Q: The target is bacterioferritin from Bacillota: MTIDQIINLLNLDLSWEYAAMIQYIQHASLLTGPEYFAIINEELQHAQDEHEHAVRLTDKIQYLGGFPTVNVQEIKTSLSNVEMLRQDLQAEYDALHRYLQRIEQLEALKLYDVAQVIREIALVEQGHIIDLEKSLGIQKVR

The starting minibinder is: MAARRRALRRVRRRAERFRRRLRAFFGRNPPFVRRIARERGGLTPDQFVEQLAEQQLEQLEEQIQ

Computed backbone of the complex, before any changes:
Amino acid sequence: MTIDQIINLLNLDLSWEYAAMIQYIQHASLLTGPEYFAIINEELQHAQDEHEHAVRLTDKIQYLGGFPTVNVQEIKTSLSNVEMLRQDLQAEYDALHRYLQRIEQLEALKLYDVAQVIREIALVEQGHIIDLEKSLGIQKVR
Amino acid sequence: MAARRRALRRVRRRAERFRRRLRAFFGRNPPFVRRIARERGGLTPDQFVEQLAEQQLEQLEEQIQ
Repeated sequence: MTIDQIINLLNLDLSWEYAAMIQYIQHASLLTGPEYFAIINEELQHAQDEHEHAVRLTDKIQYLGGFPTVNVQEIKTSLSNVEMLRQDLQAEYDALHRYLQRIEQLEALKLYDVAQVIREIALVEQGHIIDLEKSLGIQKVR
Repeated sequence: MAARRRALRRVRRRAERFRRRLRAFFGRNPPFVRRIARERGGLTPDQFVEQLAEQQLEQLEEQIQ
């Protein structure tokens, strides 16, 4: 894998961070009902985290000599509260899977400093997964 | 038809809330939003917010029909 190839993959990650950030803000505006009131604030906090991830990815893409993308991946929504949370959770599973692959790829290139940033992002995304699973009443043996 | 019209009004109100939340969120980081909006088609930040709100509205209206 070349440096240009890893830059392209980090830009893919960045484009999904933009989508995730906006999707969380969107769902914070759509969630209704007394059971979901506290979840609205969690969605807004998750959006803040995704913004921070985008800033860090932008910085590392530039550090590697790349140009950070402005592409925004697909944003999903629903009229159903539960489905909005399921959409958010699926996006988080997909993001964690990409970041775990990214860490391996970056370490194979000996880019340990960039891999450390991705590890920190992945840890936050795991926290989002836990939050969303709790909100959905999902219990998993880990 | 009346249930559909009520649903459409709710969806449009939610799109307005989305606009407000986006503006509040993006207002804290103007260079970030300006870069995305400008490079995606020469949009102002407000025009980018409107584009996103229109995309949300479109997607939700399809789910009503």

A: All structures and outcomes here are computed predictions, with nothing measured in a lab.

Q: What does F26V, in the binder's first helix, do?

A: Predicted binding is far weaker. Phe26 only grazes the target's Met21 and Ile22, and valine makes no lasting contact. Contacts also shift elsewhere, so the ring may help hold the binder in shape.

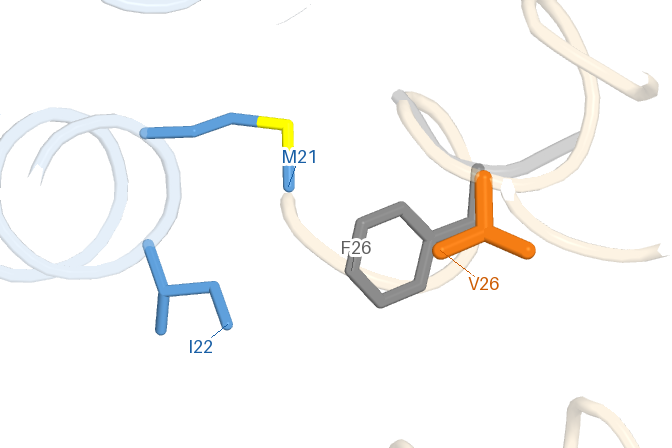
F26V is shown near Met21 and Ile22, with the old side chain gray, the new one orange and target residues blue. Only one of the repeated predictions is pictured each time, with dashes for its possible hydrogen bonds; only those that persist from model to model count as bonds in the text.

Q: What about R35V with I36Y, in the second helix?

A: The calculation strongly disfavors the pair. Arg35 hydrogen-bonds to the target's Tyr18 and Pro68 backbone, which a valine side chain cannot do. Position 36 also trades target Tyr18 for Val70 and Val72, so either substitution could be responsible.

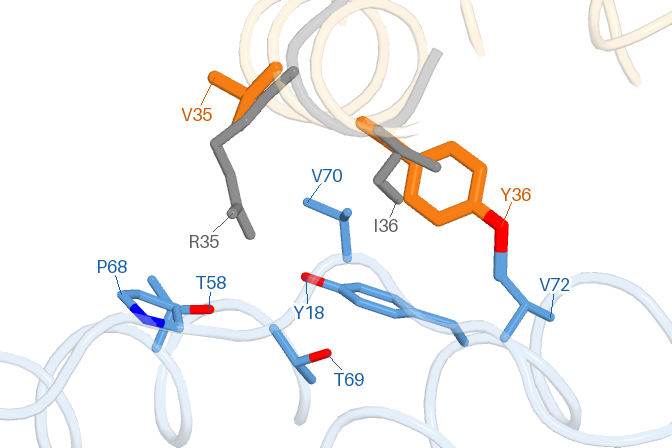
R35V and I36Y are shown with target Tyr18, Pro68, Val70 and Val72.

Q: And L60Y, in the third helix?

A: It is far inferior by the score. Leu60 nestles against target Leu30 and the loop residues Thr77, Ser78 and Leu79. Tyrosine adds a hydrogen bond to Thr77 but loses Ser78 and Leu79, suggesting that fit matters more here than an extra bond.

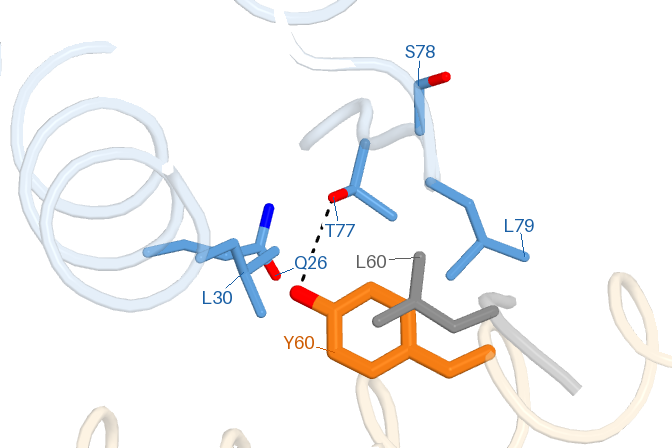
L60Y is shown with target Leu30, Thr77, Ser78 and Leu79.

Q: How do Q56N and Q63M fare in that helix?

A: Predicted binding is stronger, and both enter the parent sequence. Asn56 gives up target Leu30 but hydrogen-bonds to Gln26 and Thr77. Met63 replaces glutamine's bonds to the target backbone with packing along Thr77, Ser78 and Leu79, which may suit its flexible, nonpolar chain. This step does not separate their effects.

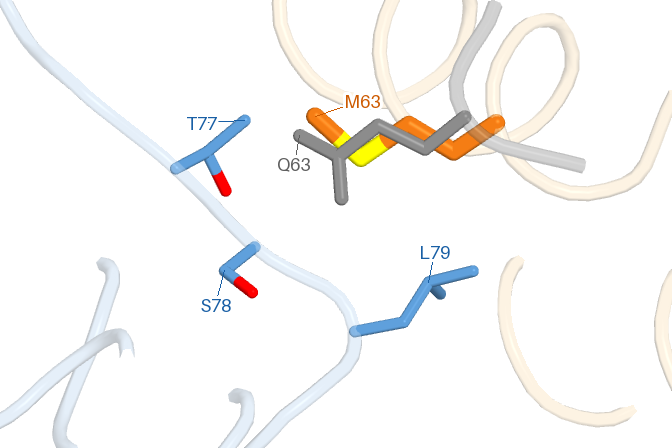
Q63M is shown with target Thr77, Ser78 and Leu79.

Q: What happens with F18W, in the first helix?

A: The calculation heavily disfavors it. Phe18 rests on Ile22, Ile25 and Gln26 of a target helix. Tryptophan exchanges Ile22 for Ser29, and the binder's Leu52 loses Ile22 too, as though the larger ring disturbs the surrounding packing.

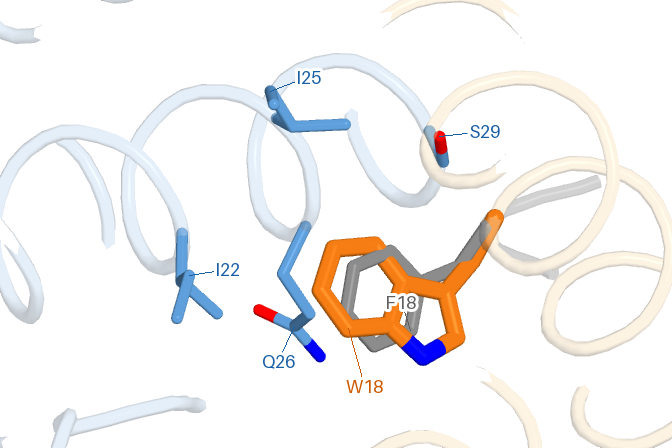
F18W is shown with target Ile22, Ile25, Gln26 and Ser29.

Q: How does L60K compare with the parent sequence?

A: Predicted binding is much weaker. The binder cannot be placed reliably, so lysine's contacts are unknown. A charge probably sits poorly where leucine meets the target's nonpolar Leu30 and Leu79.

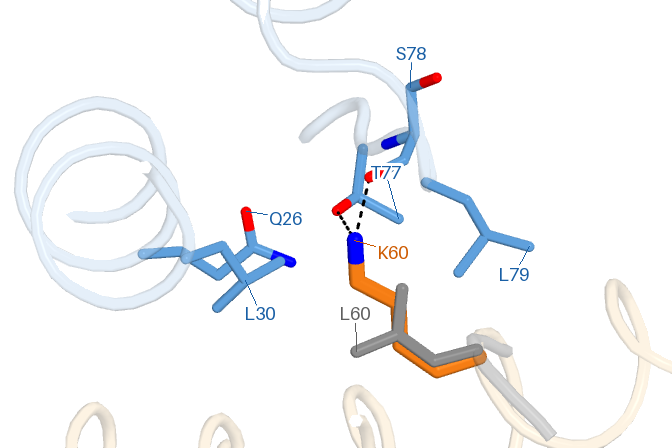
L60K is shown with target Leu30, Thr77 and Leu79.

Q: And E39M, in the second helix?

A: It is about level by the score, so Glu39 stays. Methionine keeps glutamate's contact with target Val70 and also reaches Phe67, but extra nonpolar contact on this loop seems to add little.

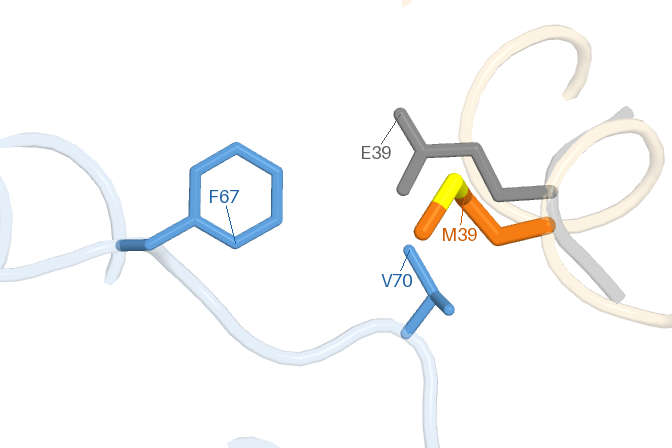
E39M is shown with target Phe67 and Val70.

Q: What if a step combines N56I and L60Y?

A: The result is far inferior by the score. Ile56 still touches target Gln26 but cannot form asparagine's hydrogen bonds. Tyr60 bonds to Gln26 yet again loses Leu79. Its earlier result alone makes tyrosine a likely cause, while isoleucine's share is unclear.

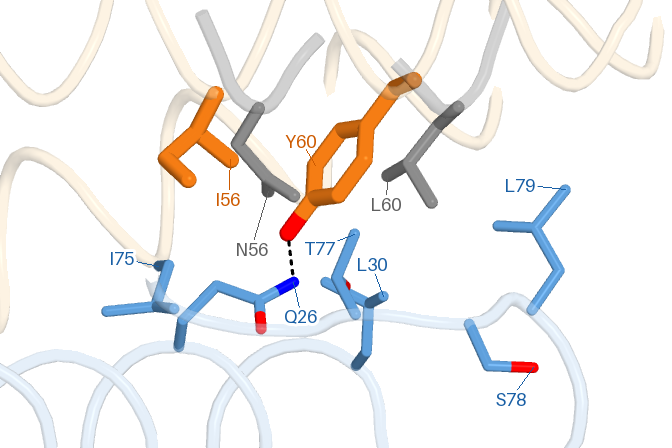
N56I and L60Y are shown with target Gln26, Leu30, Thr77 and Leu79.

Q: What about V33E with I36F, in the second helix?

A: Predicted binding is weaker. Phe36 extends from target Tyr18 to Val70 and Val72, while the binder's Arg35 loses its bond to the Pro68 backbone. Neither residue at 33 holds a target contact, so any cost from glutamate may arise within the binder.

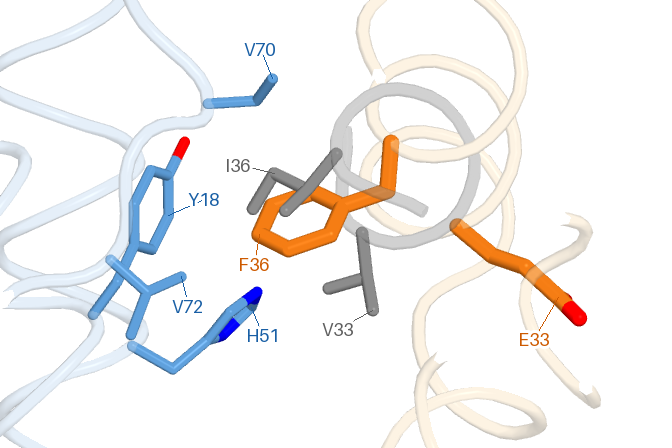
V33E and I36F are shown with target Tyr18, His51, Val70 and Val72.

Q: And F18L with F25I, in the first helix?

A: They are strongly disfavored by the calculation, and no trustworthy placement emerges. In the parent sequence, Phe25 bridges the target helices through Met21, Ile25, Ala47, Gln48 and His51, with Phe18 sharing Ile25. Smaller aliphatic side chains plausibly cannot cover that surface, though neither substitution is tested alone.

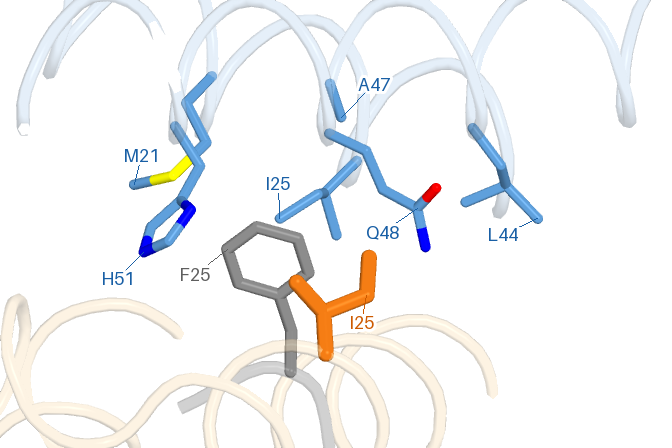
F25I is shown with target Met21, Ile25, Ala47, Gln48 and His51.

Q: What does I36W do?

A: Predicted binding is essentially unchanged, and Ile36 remains. Tryptophan keeps target Tyr18, adds Met21, Ile22, Val70 and Val72, and hydrogen-bonds to the Val70 backbone. There appears to be room for bulk, but the contacts do not explain the lack of gain.

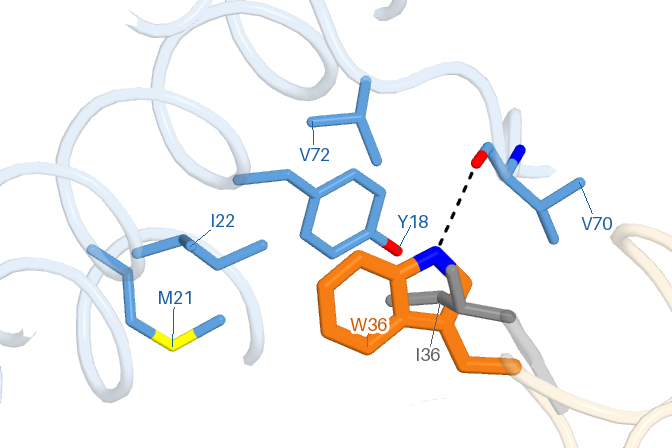
I36W is shown with target Tyr18, Met21, Ile22, Val70 and Val72.

Q: How does N56M fare?

A: It is superior by the score and joins the parent sequence. Methionine gives up the hydrogen bonds to target Gln26 and Thr77 and lies against Gln26 and Leu30, while the binder's Leu60 regains Thr77 and Ser78. A long nonpolar chain may complete the packing around Leu30.

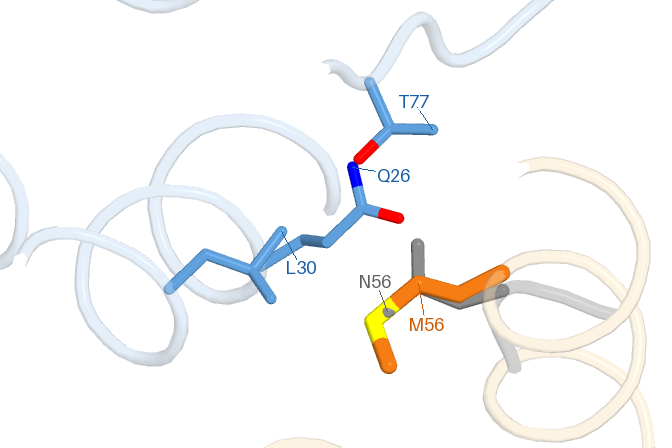
N56M is shown with target Gln26, Leu30 and Thr77.

Q: And L22W, in the first helix?

A: Predicted binding is far weaker. Leu22 touches only target Ile25, whereas tryptophan also reaches Met21 and Ile22. The binder's neighboring Phe18 loses Ile22, which suggests crowding.

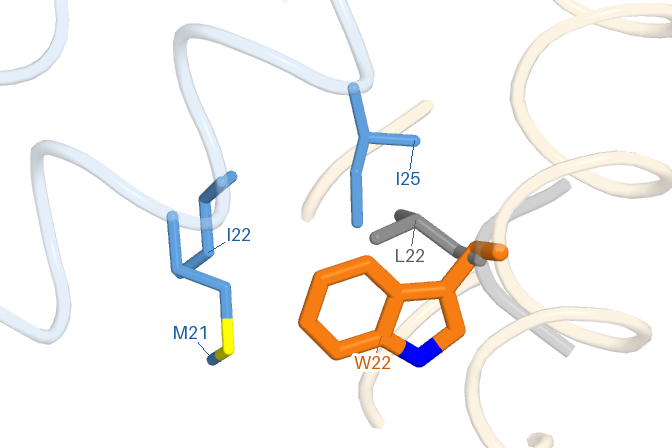
L22W is shown with target Met21, Ile22 and Ile25.

Q: What about E39G with R40Q, in the second helix?

A: The calculation favors this step, and both are carried forward. Glycine largely withdraws from target Val70, while Gln40 hydrogen-bonds to that residue's backbone in place of arginine's packing. An amide may suit the exposed loop backbone, but the credit cannot be divided.

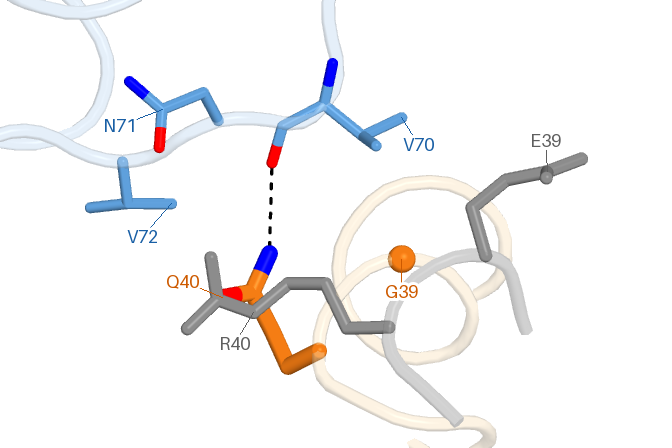
E39G and R40Q are shown with target Val70, Asn71 and Val72.

Q: And R14E in the first helix, with F32N in the second?

A: That pair is inferior by the score. Position 14 touches target Leu30 either way. Phe32 covers target Tyr18, Met21, His51, Ala54 and Val55, whereas asparagine merely brushes Thr58. Losing the ring is a plausible cause, although the charge reversal may contribute.

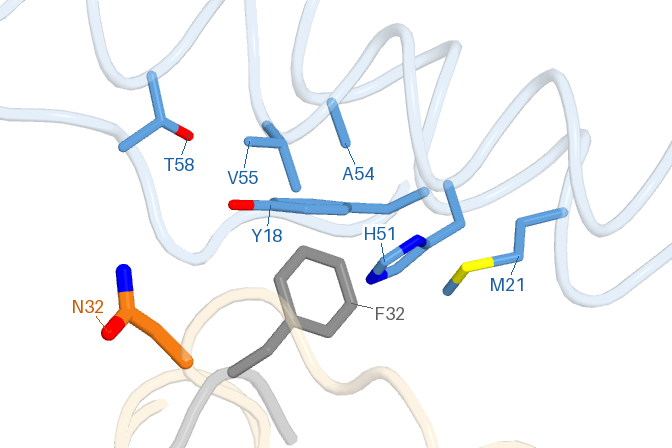
F32N is shown with target Tyr18, Met21, His51, Ala54, Val55 and Thr58.

Q: What does R21N do in the first helix?

A: The calculation is roughly neutral, so Arg21 stays. Arginine bonds to the target's Ala28 backbone and leans on Leu44, while asparagine bonds to Ser29 instead. One polar contact seems to stand in for the other.

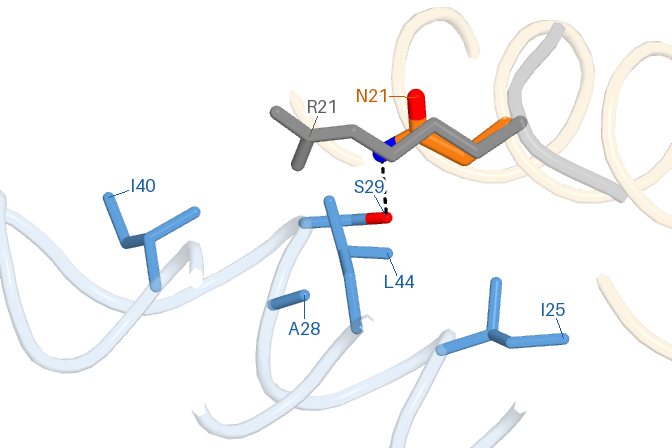
R21N is shown with target Ala28, Ser29 and Leu44.

Q: Which design is best overall?

A: The one carrying E39G, R40Q, Q56M and Q63M, whose predicted binding is far stronger than the starting design's, with a confidently modelled interface.

Its sequence is: MAARRRALRRVRRRAERFRRRLRAFFGRNPPFVRRIARGQGGLTPDQFVEQLAEQMLEQLEEMIQ

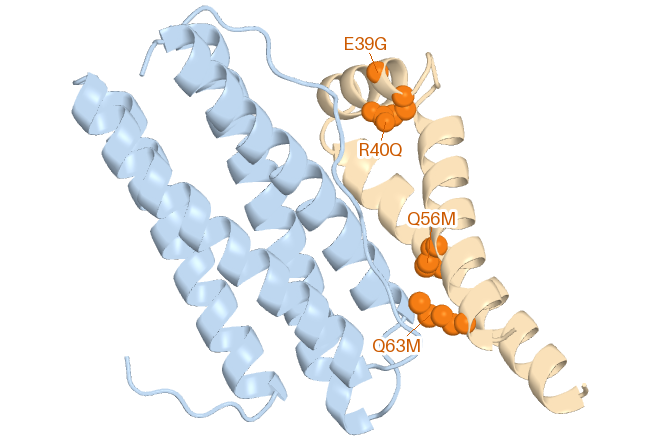
The final complex shows the target in pale blue, the binder in pale orange and the changed side chains as orange spheres.

Q: What does this target want from a binder?

A: The predictions favor a nonpolar face against the target's helices, built from binder Phe18, Leu22, Phe25 and Phe32, with Phe26 possibly supporting it. Around target Leu30 and the Thr77 to Leu79 loop, they favor leucine at binder position 60, flanked by flexible, nonpolar Met56 and Met63. The target backbone from Pro68 to Val70 is met by hydrogen-bond donors, the binder's Arg35 and Gln40. The evidence for positions 25, 32, 35, 40 and 63 comes only from paired substitutions.

Binder positions 21, 36 and 39 tolerate some change. The predictions argue against tryptophan at 18 or 22, tyrosine or lysine at 60, and replacing these phenylalanines with smaller residues. Added contacts alone do not assure stronger predicted binding, especially when they displace existing packing.